Side-chain preferences of a minibinder against Cytophagales beta-phosphoglucomutase

The surface this binder covered on beta-phosphoglucomutase from Cytophagales included a hydrophobic patch of methionine, isoleucine and phenylalanine, the end of a neighbouring helix, a proline-aspartate loop and a flank bearing basic residues. The 67-residue minibinder lay across it using its first two helices and the loop between them.

Target sequence: MKAVIFDMDGVIVDTNPTHHTAWHRYFEQHGKPLTDADFLQHVSGKHNSQIVRHLFADKPLTEAEIQQLGDEKEALFRDLYKSVITPVPGIPAFLKALKEAGIKTAVGTSAPLANLDFVLDELDLRPYFDVLLHERSITHPKPDPEVYQKAMSMLGVSPEESVIFEDSMTGIQAAKASGAYVVGVATTQSPDELRPFVNDVIRDFTEMNLSRLQEGVSVS

Starting binder: MTDIERFDEATDYLARLLKQATEAGNITLEQHLQWLQYMLKHQVMSEAMRQKILDAIEEVKALIAAQ

Structure prediction before any mutation:
Amino acid sequence: MKAVIFDMDGVIVDTNPTHHTAWHRYFEQHGKPLTDADFLQHVSGKHNSQIVRHLFADKPLTEAEIQQLGDEKEALFRDLYKSVITPVPGIPAFLKALKEAGIKTAVGTSAPLANLDFVLDELDLRPYFDVLLHERSITHPKPDPEVYQKAMSMLGVSPEESVIFEDSMTGIQAAKASGAYVVGVATTQSPDELRPFVNDVIRDFTEMNLSRLQEGVSVS
Amino acid sequence: MTDIERFDEATDYLARLLKQATEAGNITLEQHLQWLQYMLKHQVMSEAMRQKILDAIEEVKALIAAQ
């Protein structure tokens, strides 16, 4: 094992509750409050453009307008999250252990650069990462493996030398398609829901260490 | 493009990525089947797309049985 690649949302930070709140508030601001069923059907696991198209389905929108509306929601998210931002338990210690072992690291997120910068700057985690990839770093978003393939290429490692941490089914599909060893982080879905689709499952990084990870990779 | 057409395009793309991952050896046939079954439960799709996924499920089941 030579590299570890992290999704951001639900892996480095538990942003899903605040994204949930941000979308509810954004829909309310536009006069369309969501039920839990509507959230699951139209928001959960969807790209911002899909959610915005649903919210404003009664209007023709340009791609630029869709992007602007998504950016407004992400600014609302950052405002809400700033006072409560905290890392997923155990990740700072795990990142330190990776750095001390000379293991290369990257972030592969679907989030915009502004969210990536916000998270890394608020938590002082930027020095732990060798490569940072975000929404604009790639052409084909998750579940396409491109973001993870690009991370491995820029780190100079093969899939067999790489581990990916992911929390979402869309991200897990991207990670598995890349050929890397995949660890599910059960911040959004239960361990039982993730287990069939990944090589290993943790609830947070207090359950992970280099020994467990290196043993899992060598047996796979 | 209608919303259902957008959902169908996304579902078709996911199915193609699963097939490619299986052919590359990145996932097992059993995992491929589990992903297709997950898609039927969680993706919004047309009846025509639903039938395509059901057909893909039967194809993967046949491949598993032939192991």

All structures and outcomes here were computed, and none was confirmed by experiment. Each variant was made from the working design, meaning the best binder up to that point.

1. F7E replaced a phenylalanine in the binder's first helix that only grazed target Q50. In silico, the swap raised affinity for the target, and it was carried forward. The glutamate formed a salt bridge with target K46, so an acid probably suited this polar, basic flank better than a ring with little to rest against.

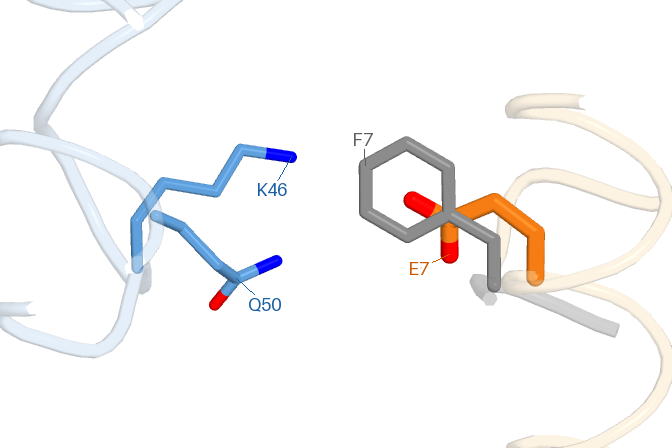
F7E is shown near target K46 and Q50, with the old side chain gray, the new one orange and the target's residues blue. Here and below, any dashes link polar atoms that lie close in one sampled model; the description keeps to bonds found in a majority of the models.

2. L18R changed a first-helix leucine in slight contact with target Q173. Predicted engagement of the target waned sharply, and the leucine stayed. The variant could not be placed reliably on the target, so contacts offered no explanation. The leucine may have helped hold the binder's helices together, a job poorly suited to a charged residue.

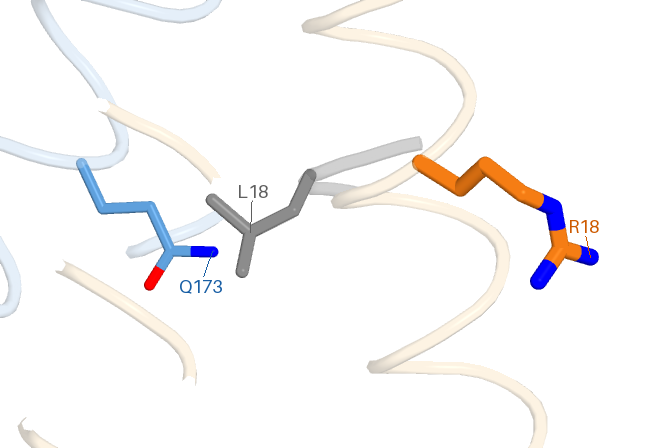
L18R is overlaid on the earlier design's pose beside target Q173.

3. A21M+W35I altered a first-helix alanine resting on target A177 and a second-helix tryptophan covering target M169, I172, Q173 and F197. Computed affinity fell far below that of the working design, and the pair was dropped. No dependable binding pose emerged. Methionine may have crowded a tight spot, or isoleucine may have underfilled the patch, but their effects could not be separated.

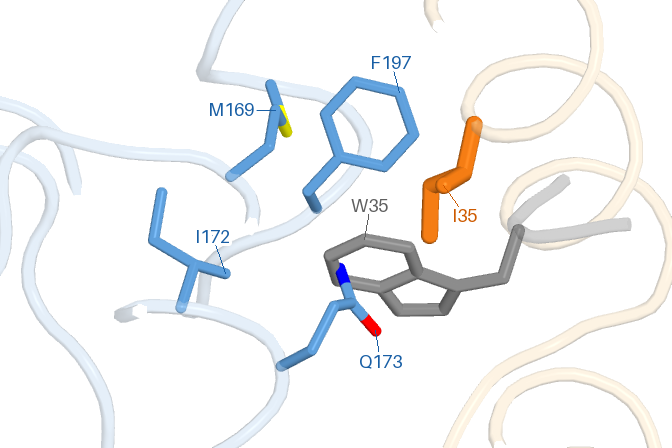
W35I is shown with target M169, I172, Q173 and F197.

4. Q34L+W35F changed the same tryptophan and the adjacent glutamine, which brushed target P196 and F197. Introducing the pair gave a large improvement in predicted binding, and both swaps entered the working design. Binder L34 packed against target F197, while F35 kept all the tryptophan's partners. Elsewhere, binder L17 and L18 gained packing on target D144 and Q173 respectively, and binder Y38 lost contact with target F197. A smaller ring with a greasier neighbour plausibly let the helices settle better, though neither swap could be credited alone.

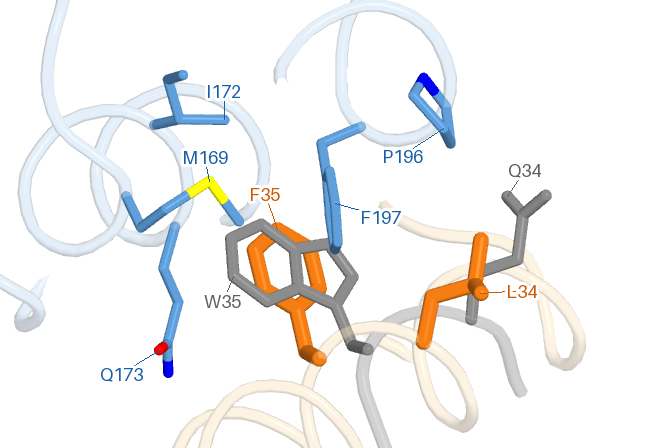
Q34L+W35F is shown with target M169, I172, Q173, P196 and F197.

5. Y13L removed a first-helix tyrosine that hydrogen-bonded to target D144. In silico, affinity was essentially unaltered, and the tyrosine was retained. Leucine made no consistent contact with the target, suggesting that the hydrogen bond had contributed little.

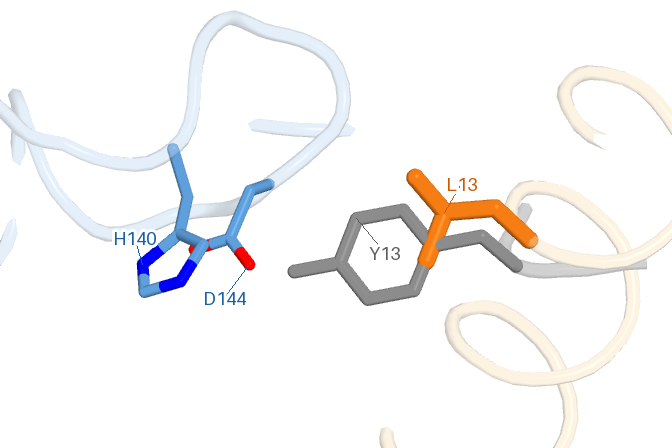
Y13L is shown near target H140 and D144.

6. Y38R replaced a second-helix tyrosine lying against target M169. Modelled engagement weakened greatly, so the swap was discarded. The complex was too uncertain for new contacts to be read, but a charged group was probably a poor cover for the methionine's nonpolar surface.

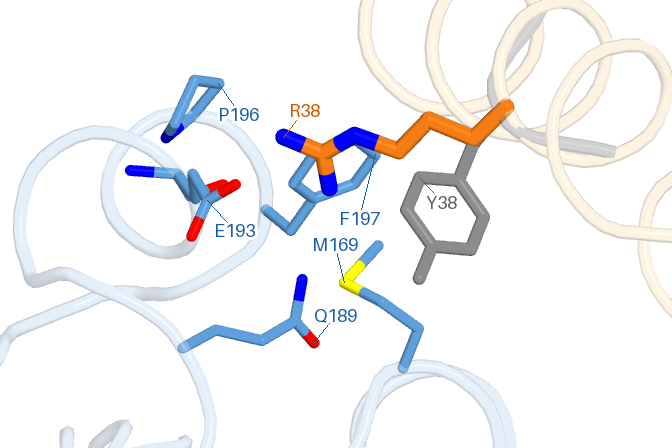
Y38R is overlaid on the earlier design's pose near target M169, Q189, E193, P196 and F197.

7. N26D changed a loop asparagine that hydrogen-bonded to the backbone of target A177 and touched A177 and G179. The affinity prediction was a steep decline from the working design, which kept its asparagine. Aspartate held only the G179 contact; binder F35 also lost target M169, although binder Y13 gained packing on target D144. The likely cause was that a carboxylate, unlike an amide, cannot donate a hydrogen bond to a backbone carbonyl at the end of a helix.

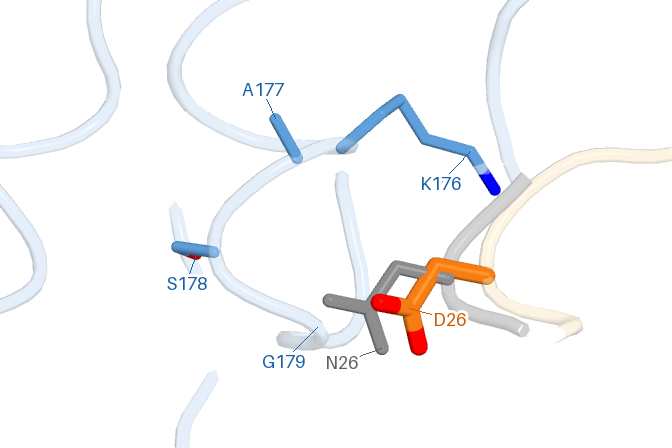
N26D is shown with target K176, A177, S178 and G179.

8. L17Y enlarged a first-helix leucine that sat on target P143 and D144. What came of it was a large decline in predicted binding, and the leucine remained. The tyrosine hydrogen-bonded to target D144 and packed on D144 and P145, but it left P143, and the backbone hydrogen bond between binder L14 and target Q173 disappeared. The bulkier ring seemingly nudged the helix out of position, costing more than its new bond returned.

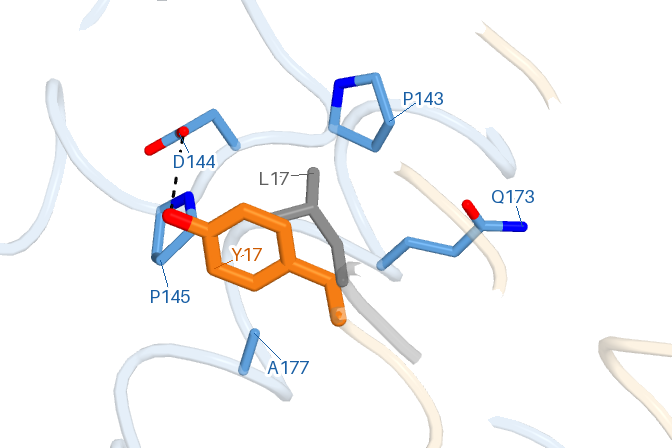
L17Y is shown with target P143, D144, P145, Q173 and A177.

9. I27E put an acid in place of a loop isoleucine that leaned on target K176. In silico, this lowered affinity severely, and it was not kept. Despite the nearby lysine, no trustworthy bound arrangement was found. The isoleucine may have been using the lysine's hydrocarbon stem, a contact that an opposite charge need not replace.

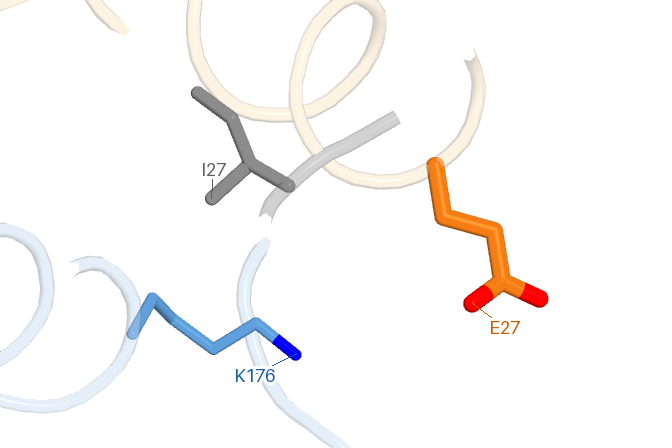
I27E is overlaid on the earlier design's pose beside target K176.

10. L14Q replaced a first-helix leucine that packed on target P143 and shared a backbone hydrogen bond with target Q173. Predicted engagement intensified greatly, and this variant became the working design. Glutamine preserved both interactions while adding packing and a further hydrogen bond to Q173. Its methylenes apparently stood in for the leucine while its amide satisfied a polar partner. Binder Y13 also gained packing on target D144.

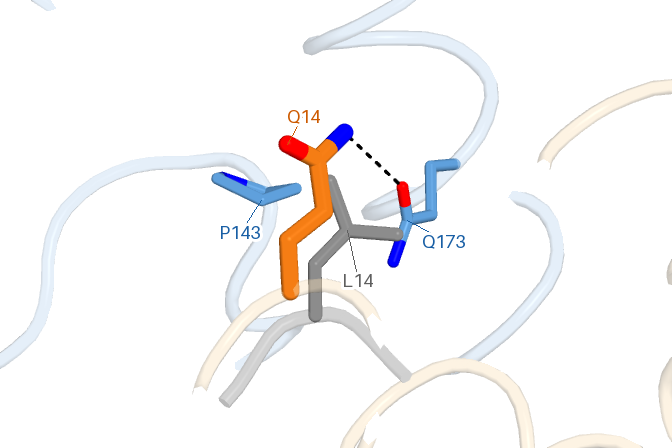
L14Q is shown with target P143 and Q173.

11. N26R returned to the loop asparagine that touched target G179 and bonded to the backbone of target A177. Computed affinity showed no real departure from the working design, so asparagine stayed. Arginine kept the hydrogen bond and packed along target A177, S178 and G179. Set beside N26D, this suggested that a hydrogen-bond donor without negative charge mattered more here than size.

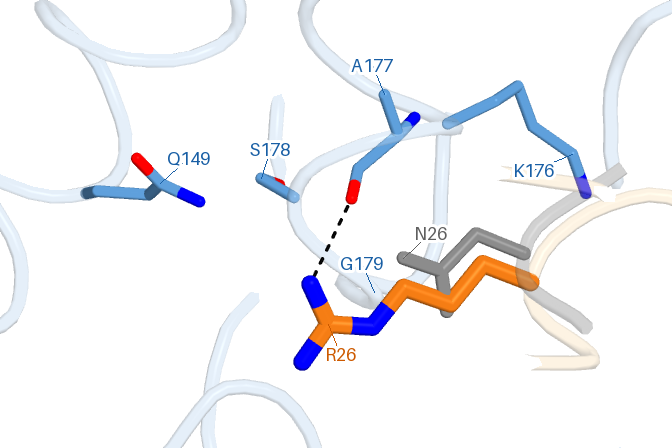
N26R is shown with target Q149, K176, A177, S178 and G179.

12. Q37E changed a second-helix glutamine with no lasting contact on the target. Introducing it produced no appreciable shift in modelled binding, and it was left out. Glutamate found no partner either, presumably because this position lay outside the interface.

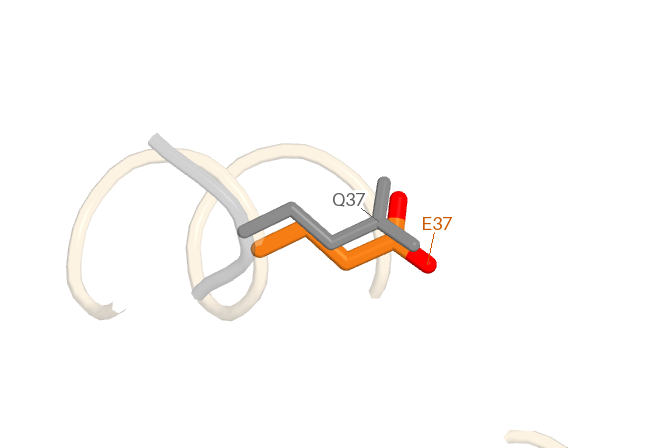
Q37E is shown with no target residue close enough to draw.

13. D3F+V44N combined swaps at a first-helix aspartate that skimmed target R53 and a loop valine that just reached target Q41 and K46. In silico, the pair left affinity about where it was, and neither was adopted. Binder F3 packed on target H42, and binder N44 hydrogen-bonded to the backbone of target Q41. These peripheral contacts may have been worth little, or the swaps may have offset each other.

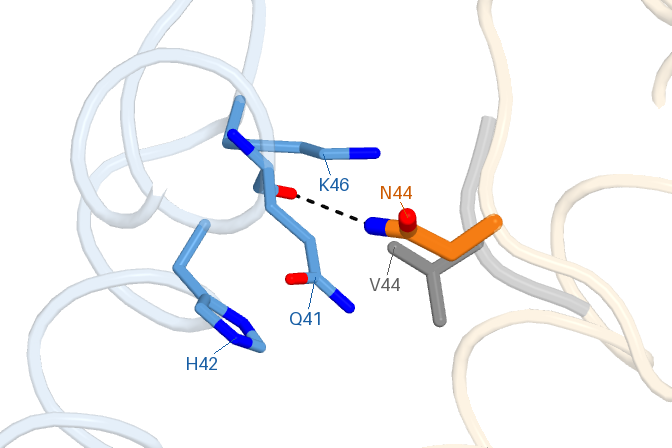
V44N is shown with target Q41, H42 and K46.

14. Y13I replaced the tyrosine that by now both packed on and hydrogen-bonded to target D144. Predicted engagement persisted much as before, and the working design was unchanged. Isoleucine, like leucine earlier, had no stable target contact, strengthening the inference that this tyrosine was dispensable.

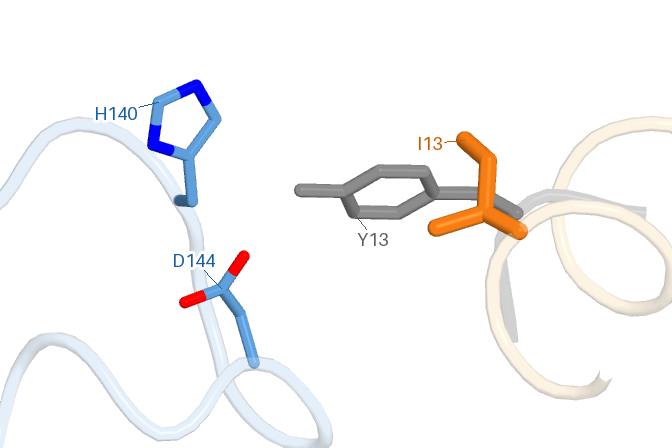
Y13I is shown near target H140 and D144.

15. I27Y+L34F put rings in place of the loop isoleucine on target K176 and the second-helix leucine on target F197. Predicted affinity dropped far below that of the working design, and both swaps were rejected. Binder Y27 packed on target K176 and A177 and hydrogen-bonded to the backbone of target Q173, while F34 still met target F197. However, binder Q14 lost its backbone hydrogen bond with Q173, and binder F35 lost target I172. Extra bulk at either site probably disturbed the central fit.

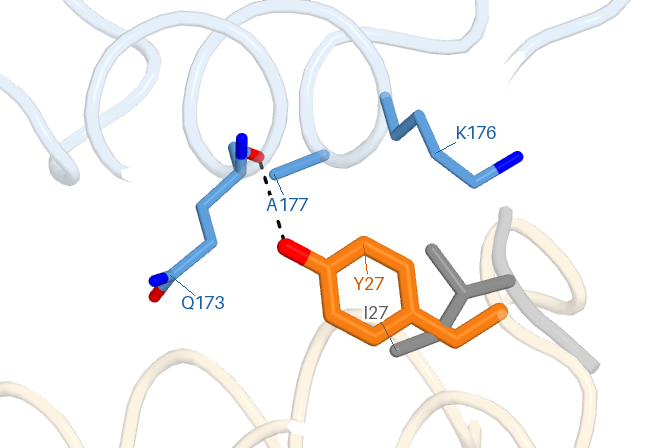
I27Y is shown with target Q173, K176 and A177.

16. F35E replaced the second-helix ring spanning target M169, I172, Q173 and F197. Introducing it brought a large decline in predicted binding, so phenylalanine stayed. The variant had no well-defined position on the target. Glutamate most likely gave up hydrophobic packing while bringing in a charge that was costly to bury.

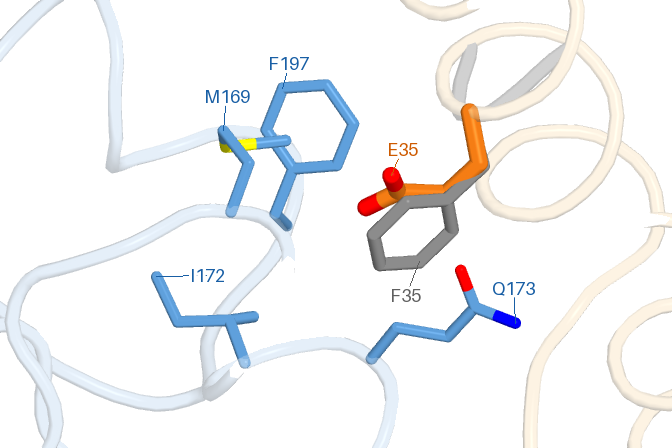
F35E is overlaid on the earlier design's pose with target M169, I172, Q173 and F197.

17. Y38F removed the hydroxyl from the tyrosine resting on target M169. In silico, affinity hardly moved, and the swap was not carried forward. Phenylalanine kept that contact, which, taken with Y38R, pointed to the ring as the useful part. The salt bridge from binder E7 to target K46 vanished without evident cost, so that pairing may not have been essential.

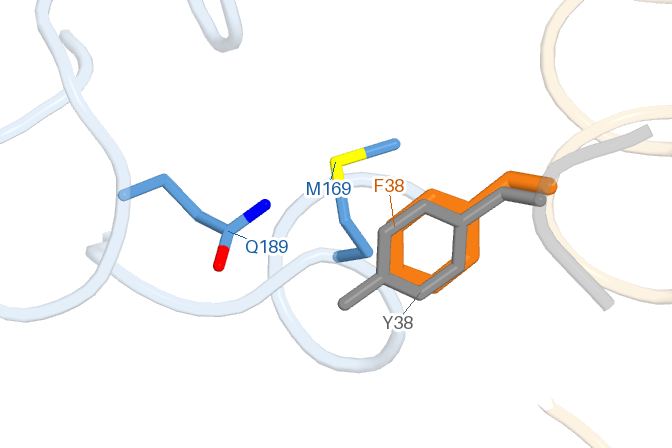
Y38F is shown with target M169 and Q189.

18. E7D shortened the first-helix glutamate paired with target K46. Modelled engagement held about steady, and glutamate was retained. Aspartate traded the salt bridge for a hydrogen bond to target Q50. Either acid seemed to serve, so the earlier gain over phenylalanine may have reflected polarity or charge more than one specific bond.

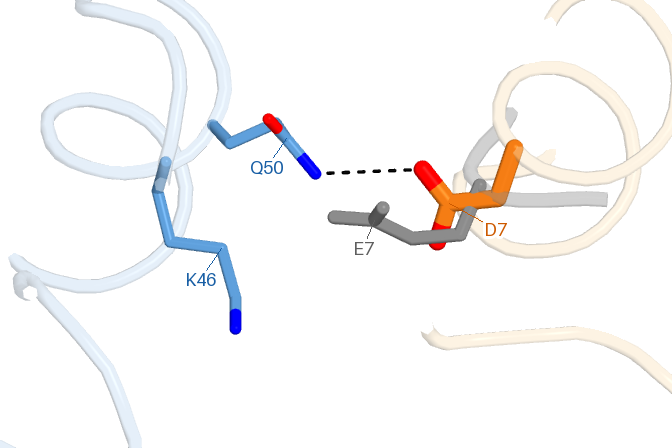
E7D is shown with target K46 and Q50.

The best design overall was variant 10, which carried F7E+L14Q+Q34L+W35F. It was predicted to bind far better than the start, with a confidently modelled interface.

Final binder: MTDIEREDEATDYQARLLKQATEAGNITLEQHLLFLQYMLKHQVMSEAMRQKILDAIEEVKALIAAQ

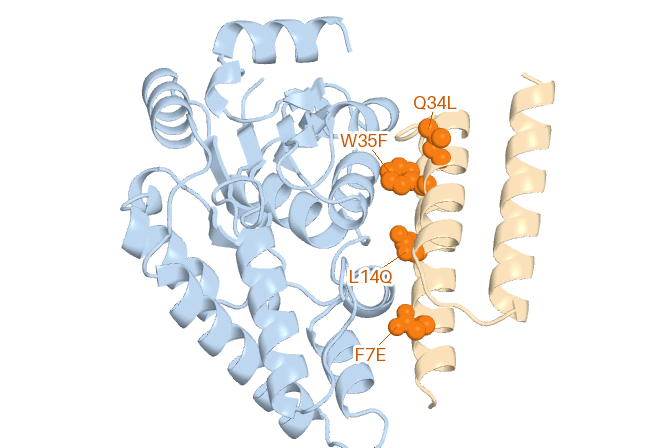
The whole final complex is shown with the target pale blue, the binder pale orange and the side chains that differ from the start as orange spheres.

For this target, the predictions favored a closely fitted hydrophobic face on the binder's second helix: phenylalanine at 35 over target M169, I172, Q173 and F197, together with leucine at 34, and tyrosine or phenylalanine at 38 against target M169. On the first helix they favored glutamine at 14 to bond with target Q173, leucines at 17 and 18, and an acid at 7 near target K46 and Q50. In the binder's loop they favored a hydrogen-bond donor at 26 for the backbone of target A177, and isoleucine at 27 against target K176. Binder positions 13 and 37 tolerated the swaps tried, as did 3 and 44 together. The predictions argued against arginine at 18 or 38, acids at 26, 27 or 35, tyrosine at 17, and the pairs A21M+W35I and I27Y+L34F.